# Designing a minibinder against a DUF2188 domain

The target, a DUF2188 domain-containing protein from Alphaproteobacteria: MTDFTVVARHGLWMLVDDEDDAELGAYASQAEALKAAGDHARVDQEPRHVLIQDPGGDWDEELVEPAPLH

The starting design, an 88-residue minibinder: MERLRRLYELLARFPEGPEELRREYEELMRLAGDPGAPARVIKRAIRRFIAAGVRYRRRTRSPRGRRIAQEMLAVLRDILEEVARASQ

This is the structural model for those sequences.
């Protein structure tokens, strides 16, 4: 099961919600996109499985920890 | 159809018949045969299959299994791109 996909597109990194295929944002770096995925996890404090596609089209998966509560 | 046949052929070549990957293939085939399945549901199934392939590639100690998984991931990438293009 994957929660988000982070994909390299046109020099940016796009964050996609895998449940509804919604584009949540585009970021200057993979790290920023992964951080954004962690921000979305803040509400339930559960880690997120993030599928990553690099610019060459290769896949990887990361477990992203939720951003801390305030 | 041609890409789904390629996935089937690749699955048959794994040395230990990886059950998780077979189950993901069967779900994708079920959805491909369902004219009512929305593109977002098909894409989610493809992403699940990709994730299972990535986990198998990471976990396996078989060089042959790793190479087959890598080929399978490339086919799944192509299928996902095709579905995304068709749903624009």
């Amino acid at each position: 099961m994957t929660d988000f996909t982070v994909v390299a597109r046109h020099g940016l990194w796009m964050l996609v919600d895998d449940e509804d295929d919604a584009e949540l944002g585009a970021y200057a770096s993979q790290a920023e996109a992964l951080k954004a995925a962690g921000d979305h996890a803040r509400v339930d404090q559960e880690p997120r499985h993030v599928l990553i596609q690099d610019p060459g089209g290769d896949w990887d998966e990361e477990l992203v920890e939720p951003a801390p509560l305030h | 159809m041609e890409r789904l046949r390629r996935l089937y052929e690749l699955l048959a070549r794994f040395p230990e018949g990886p059950e998780e990957l077979r189950r993901e293939y069967e779900e994708l085939m079920r959805l491909a045969g369902d004219p009512g399945a929305p593109a977002r549901v098909i894409k989610r199934a493809i992403r699940r299959f990709i994730a299972a392939g990535v986990r198998y590639r990471r976990r396996t100690r078989s060089p042959r299994g790793r190479r087959i998984a890598q080929e399978m991931l490339a086919v799944l990438r192509d299928i996902l791109e095709e579905v995304a293009r068709a749903s624009q």

The site on the target comprised strand residues T5, V16, D21, H49, L51, Q53, G57, W59, D60 and E61, and loop residues M1, T2, D18, E19 and D20. The binder faced it with helices 3 and 4. All structures and binding outcomes described here were computed, not measured. Each trial changed the best design so far, called the template.

## Trial 1

The binder's changes were R40->H in helix 3 and A84->S in helix 4. R40 had only grazed the target's D20 and D21, and A84 had no steady contact. The calculation favored the pair, which entered the template. H40 packed on the target's D20, and the binder's A51 gained contact with the target's L51. S84 still made no steady contact. The compact histidine ring may have settled better than a flexible arginine, though neither change was tested alone.

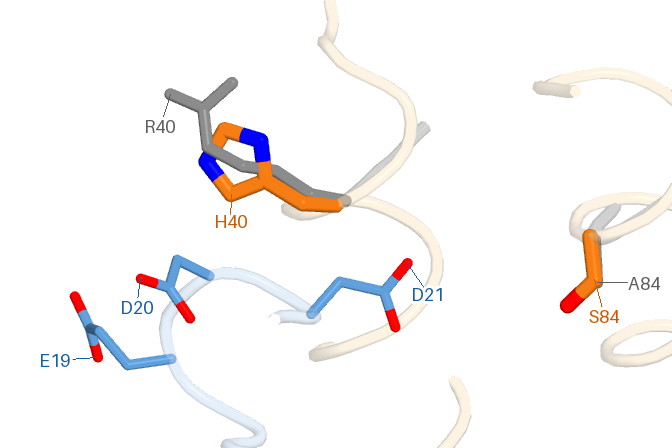
The binder's R40->H and A84->S with target E19, D20 and D21; in close-ups, old side chains are gray, new ones orange and target residues blue. Each close-up shows one of several predicted models, with close polar atoms joined by dashes; some don't hold up in repeat predictions, and the text doesn't count them.

## Trial 2

R57->K and L80->K placed lysines in helices 3 and 4. R57 had hydrogen-bonded to the backbone of the target's W59, and L80 had packed on that tryptophan. This variant was strongly disfavored. K57 barely reached W59, while K80 packed on it and formed a salt bridge with the target's D18. The pose shifted: the binder's R47 gained the target's D3 and F4, but R44 lost its bonds to the target's E19. The new pairings apparently did not repay those lost.

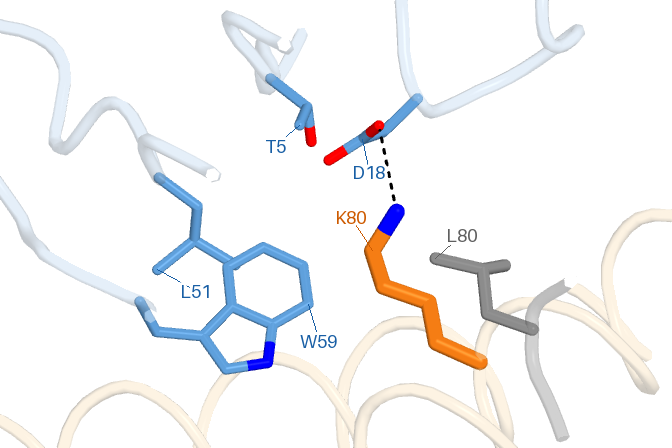
The binder's L80->K with target T5, D18, L51 and W59.

## Trial 3

Both I50->F and R58->K lay in helix 3. I50 had packed on the target's L51 and W59, while R58 had formed a salt bridge with its D60 and a hydrogen bond to its E61 backbone. The calculation heavily disfavored the result and could not place the binder reliably. Phenylalanine may have crowded the hydrophobic patch, or lysine, despite its charge, may have lacked arginine's reach and hydrogen-bonding capacity.

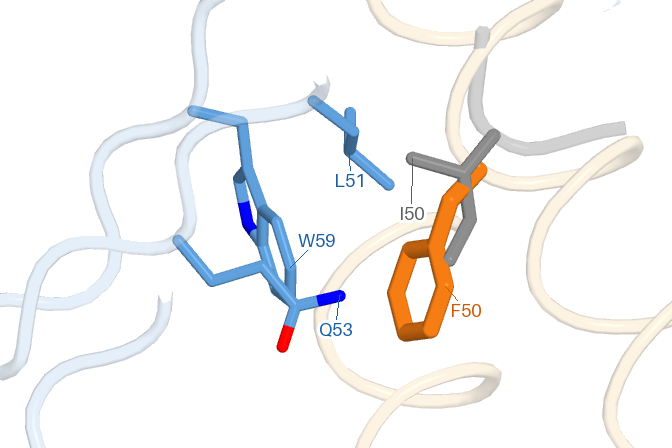
The binder's I50->F with target L51, Q53 and W59.

## Trial 4

Helix 3 received R48->N, V54->N and R57->Y. R48 had brushed the target's T2, V54 had packed on its W59, D60 and E61, and R57 had bonded to its W59 backbone. The combination was disfavored by a wide margin, and no dependable pose emerged. A polar asparagine plausibly suited the surface of W59 less well than valine, but the other changes could also have contributed.

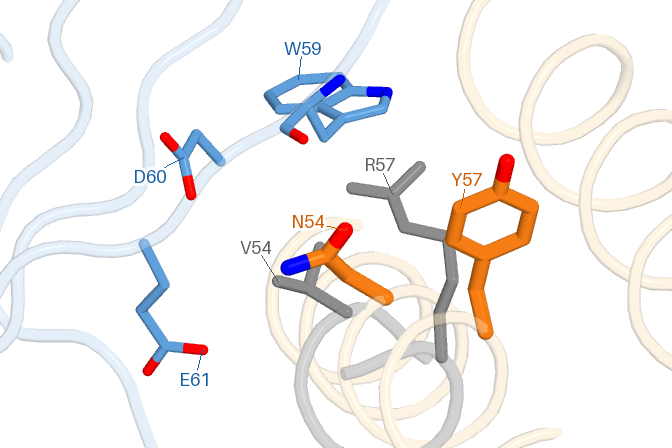
The binder's V54->N and R57->Y with target W59, D60 and E61.

## Trial 5

R58->S shortened the binder's link to the target's D60 and E61, and L80->Y enlarged a residue resting on the target's W59. The calculation came out strongly against them. Y80 still packed on W59, but S58 made no steady contact. Since serine is short and uncharged, the missing salt bridge and backbone bond offered the likeliest explanation.

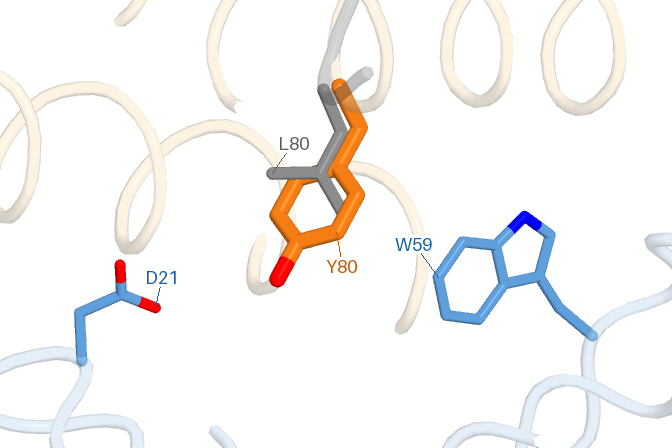
The binder's L80->Y with target D21 and W59.

## Trial 6

H40->R restored the binder's original residue where histidine had packed on the target's D20. In helix 4, R77->L replaced a side chain lying against the target's G57 and W59. Together they were greatly disfavored. R40 again only skimmed D20 and D21, and L77 touched W59 alone. Looser packing at position 40, a purely nonpolar residue at 77, or both may have been responsible.

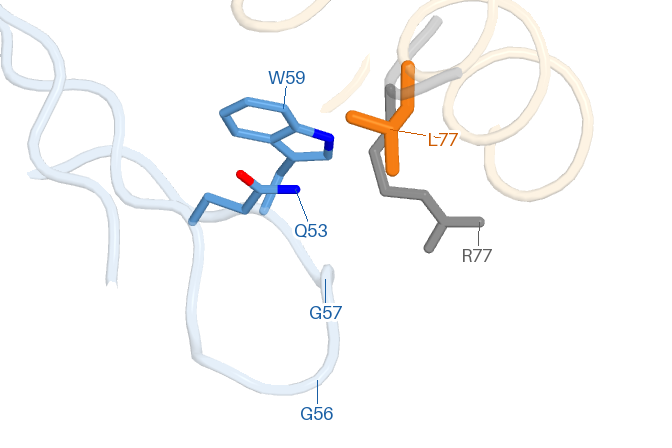
The binder's R77->L with target Q53, G56, G57 and W59.

## Trial 7

This trial combined R58->F, R77->Y and L80->P. The binder's R58 had held the target's D60 and E61, R77 had touched its G57 and W59, and L80 its W59. The calculation strongly disfavored the set. Y77 packed on G57 and made a backbone hydrogen bond with the target's Q53, but F58 and P80 had no steady partners. Phenylalanine could not replace a salt bridge, and proline, lacking a backbone NH, may have distorted helix 4.

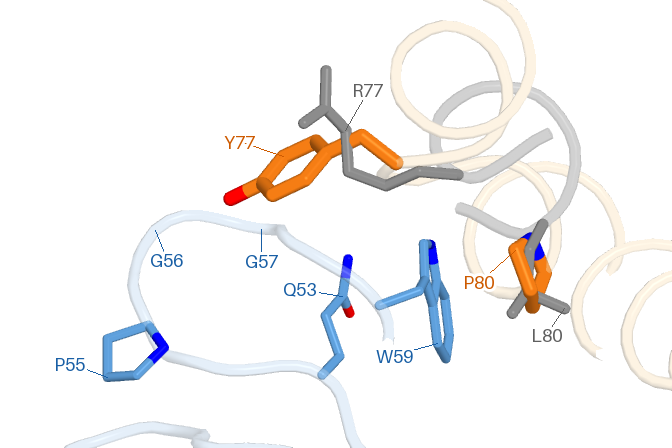
The binder's R77->Y and L80->P with target Q53, P55, G56, G57 and W59.

## Trial 8

The changes were A51->L in helix 3 and R77->H and L80->W in helix 4. The binder's A51 had touched the target's L51, and both helix 4 residues had packed on the target's W59, with R77 also touching G57. The variant was sharply disfavored. The new leucine met the target's M1, T2 and E61, H77 bonded to its Q53, and W80 packed on its T5. The binder's R44 lost its bonds to the target's E19, suggesting that added bulk had disturbed the fit.

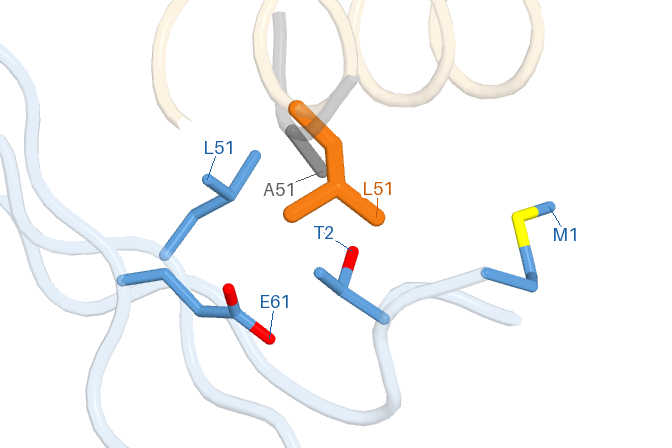
The binder's A51->L with target M1, T2, L51 and E61.

## Trial 9

R44->I, R47->A and R58->A all altered helix 3. These arginines had formed salt bridges with the target: R44 with E19, R47 with D18 and D21, and R58 with D60. The calculation disfavored their replacement heavily, leaving the binder's placement uncertain. Nonpolar side chains cannot pair with carboxylates, so the loss of charge complementarity was a probable cause, although each arginine's share remained unknown.

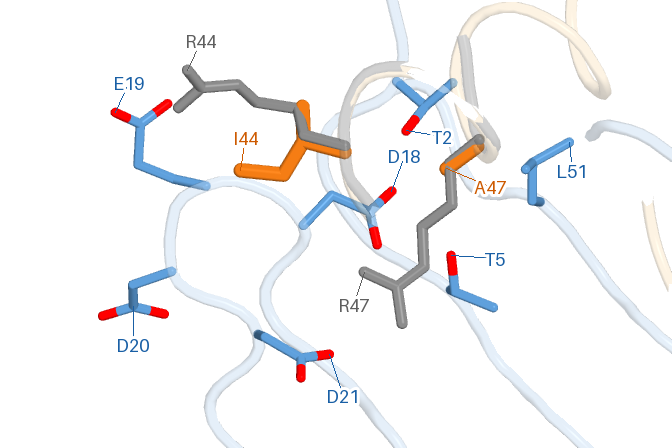
The binder's R47->A and R44->I, laid onto the template's pose, with target T2, T5, D18, E19, D20, D21 and L51.

## Trial 10

The binder received R47->T, A51->F and L80->E. On the target, R47 had engaged D18, D21 and L51, A51 had touched L51, and L80 had rested on W59. By the calculation, this design was far less favored than the template. T47 packed only on the target's T2, F51 met its M1, T2, H49 and E61, and E80 had no steady contact. The salt bridges of R47 were gone, as was that between the binder's R55 and E61, though R58 gained one there. The extra packing apparently could not compensate, and glutamate added negative charge near an acidic surface.

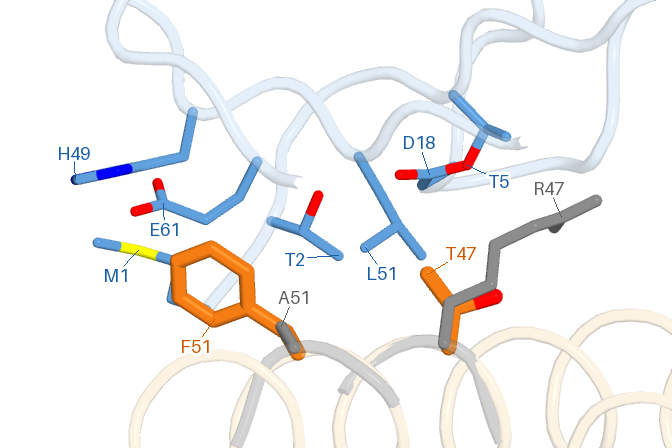
The binder's R47->T and A51->F with target M1, T2, T5, D18, H49, L51 and E61.

## Trial 11

I50->W, R55->Y and R77->N were made together in the binder. I50 had packed on the target's L51 and W59, R55 had paired with its E61, and R77 had lain against its G57 and W59. The calculation strongly disfavored them and found no trustworthy pose. As in trial 3, an aromatic ring at position 50 may have been too large, but the removal of two positive charges could also have mattered.

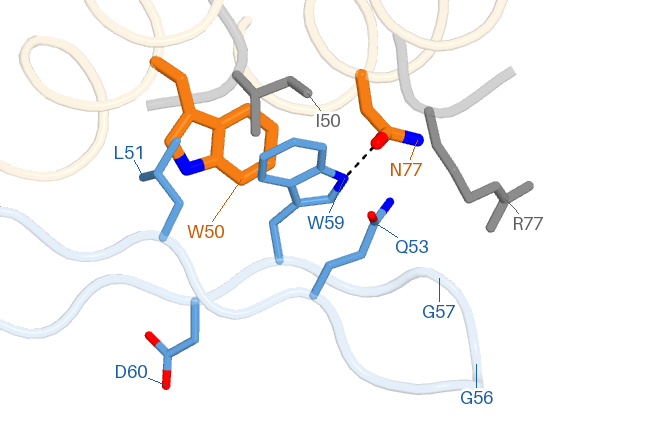
The binder's I50->W and R77->N with target L51, Q53, G56, G57, W59 and D60.

## Trial 12

In helix 3, R48->G replaced a residue that had scarcely touched the target's T2, and A51->I one that had packed on the target's L51. The pair was disfavored by a large margin. G48 grazed the target's M1, and I51 packed on its T2 and E61. The binder's R55 and R58 gained contacts, but R44 lost its bond to the target's E19 backbone. Glycine may have destabilized the helix, or a larger residue at 51 may again have altered its seating.

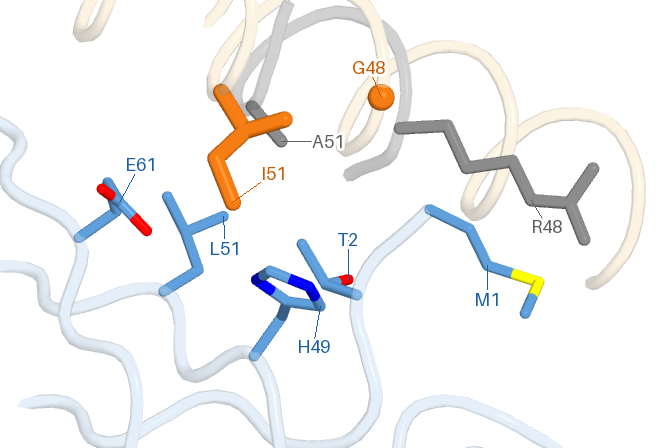
The binder's A51->I and R48->G with target M1, T2, H49, L51 and E61.

## Trial 13

R77->T and L80->V put smaller side chains in helix 4, where both old residues had packed on the target's W59 and R77 had also touched G57. These changes were favored by the calculation and joined the template. T77 hydrogen-bonded to W59, while V80 made no steady contact. The binder's R47 and A51 also lost some packing. The new hydrogen bond may have outweighed these losses, but the contacts did not fully explain the gain.

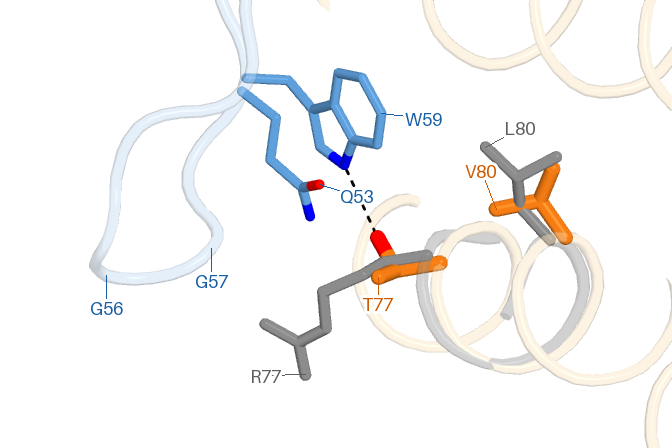
The binder's R77->T and L80->V with target Q53, G56, G57 and W59.

## Trial 14

F14->L and P15->S altered a binder loop with no steady target contact, and R48->Y replaced a helix 3 residue that had brushed the target's M1 and T2. The calculation favored this variant, making it the template. Y48 packed on M1 and T2, and the binder's R55 gained a hydrogen bond to the M1 backbone. The broad ring plausibly fitted the target's N-terminus better than arginine. The loop residues still made no steady contact, though an indirect contribution remained possible.

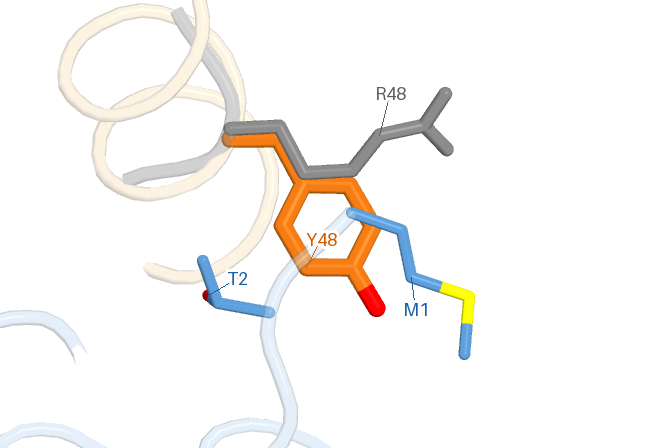
The binder's R48->Y with target M1 and T2.

## Trial 15

K43->L and R57->E changed two basic residues of helix 3. K43 had packed on the target's D21 and formed a salt bridge with it, and R57 had bonded to the target's W59 backbone. The result was strongly disfavored. L43 hardly touched D21, E57 had no steady partner, and the binder's R58 lost its bond to the target's E61 backbone. Lost polar contacts and repulsion from the acidic surface probably both played a part.

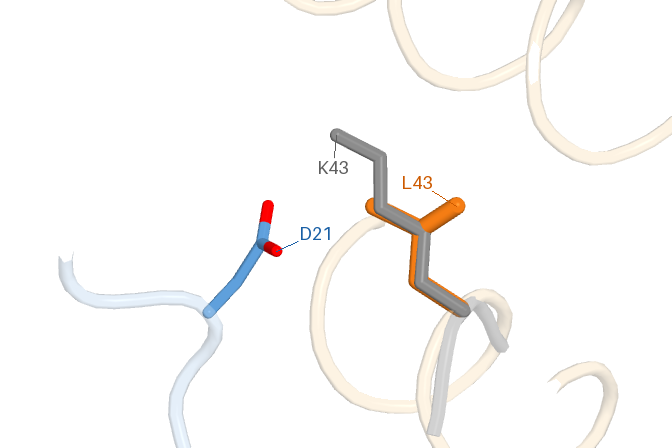
The binder's K43->L with target D21.

## Trial 16

The binder's changes were R47->Y and T77->L. R47 had bridged the target's D18 and D21 while packing on its L51, and T77 had hydrogen-bonded to its W59. The calculation greatly favored the template over this variant. Y47 packed on D18 and L51 without salt bridges, and L77 only skimmed the target's Q53, G57 and W59. The binder's R57 gained a salt bridge with the target's D58, but R44 lost its bond to the target's E19 backbone. Packing seemed a poor substitute for the polar interactions.

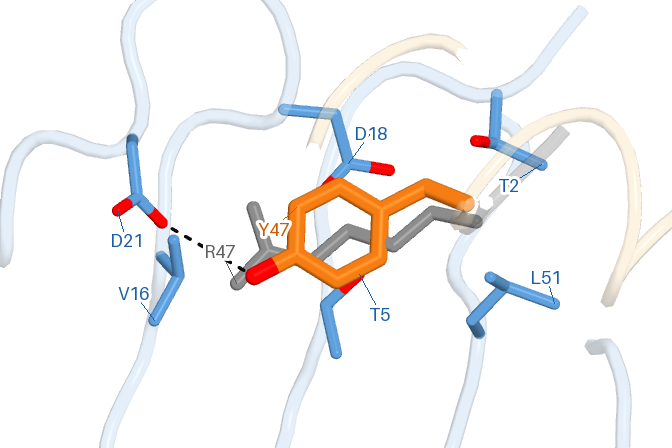
The binder's R47->Y with target T2, T5, V16, D18, D21 and L51.

## The final design and what the target wants

The best design came from trial 14 and carried F14->L, P15->S, R40->H, R48->Y, R77->T, L80->V and A84->S. The calculation favored it greatly over the start and predicted its interface with confidence.

The final sequence: MERLRRLYELLARLSEGPEELRREYEELMRLAGDPGAPAHVIKRAIRYFIAAGVRYRRRTRSPRGRRIAQEMLAVLTDIVEEVSRASQ

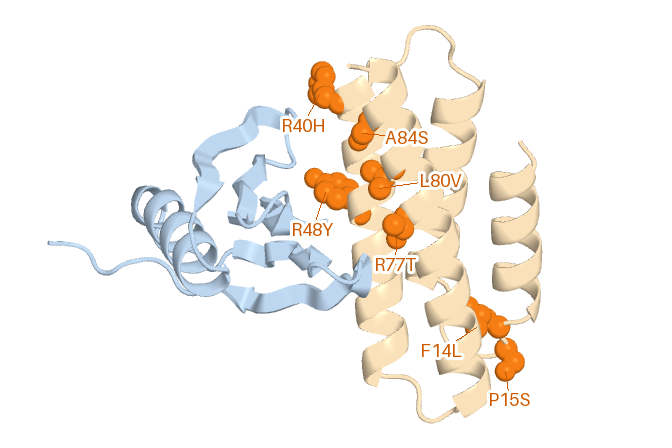
The final complex, with the target pale blue, the binder pale orange and side chains differing from the start as orange spheres.

The predictions favored a positively charged helix 3 facing the target's acidic residues. The binder's K43 paired with D21, R44 with E19, R47 with D18 and D21, R55 with E61, and R58 with D60, while R57 and R58 also bonded to the target's backbone. Medium-sized aliphatic residues, the binder's I50 and V54, covered the patch around the target's W59. The favored designs also brought rings to the edges, with H40 on the target's D20 and Y48 on its M1 and T2, and a small hydroxyl-bearing T77 to bond with its W59.

The predictions argued against replacing the basic residues that form these bonds, even swapping arginine for lysine at 57 or 58. They also disfavored variants with aromatic residues at binder position 50, larger residues than alanine at 51, asparagine at 54, leucine at 77, or charged, aromatic or proline residues at 80. Because every trial combined changes, these preferences were inferences from groups of changes, and none was established for a single position.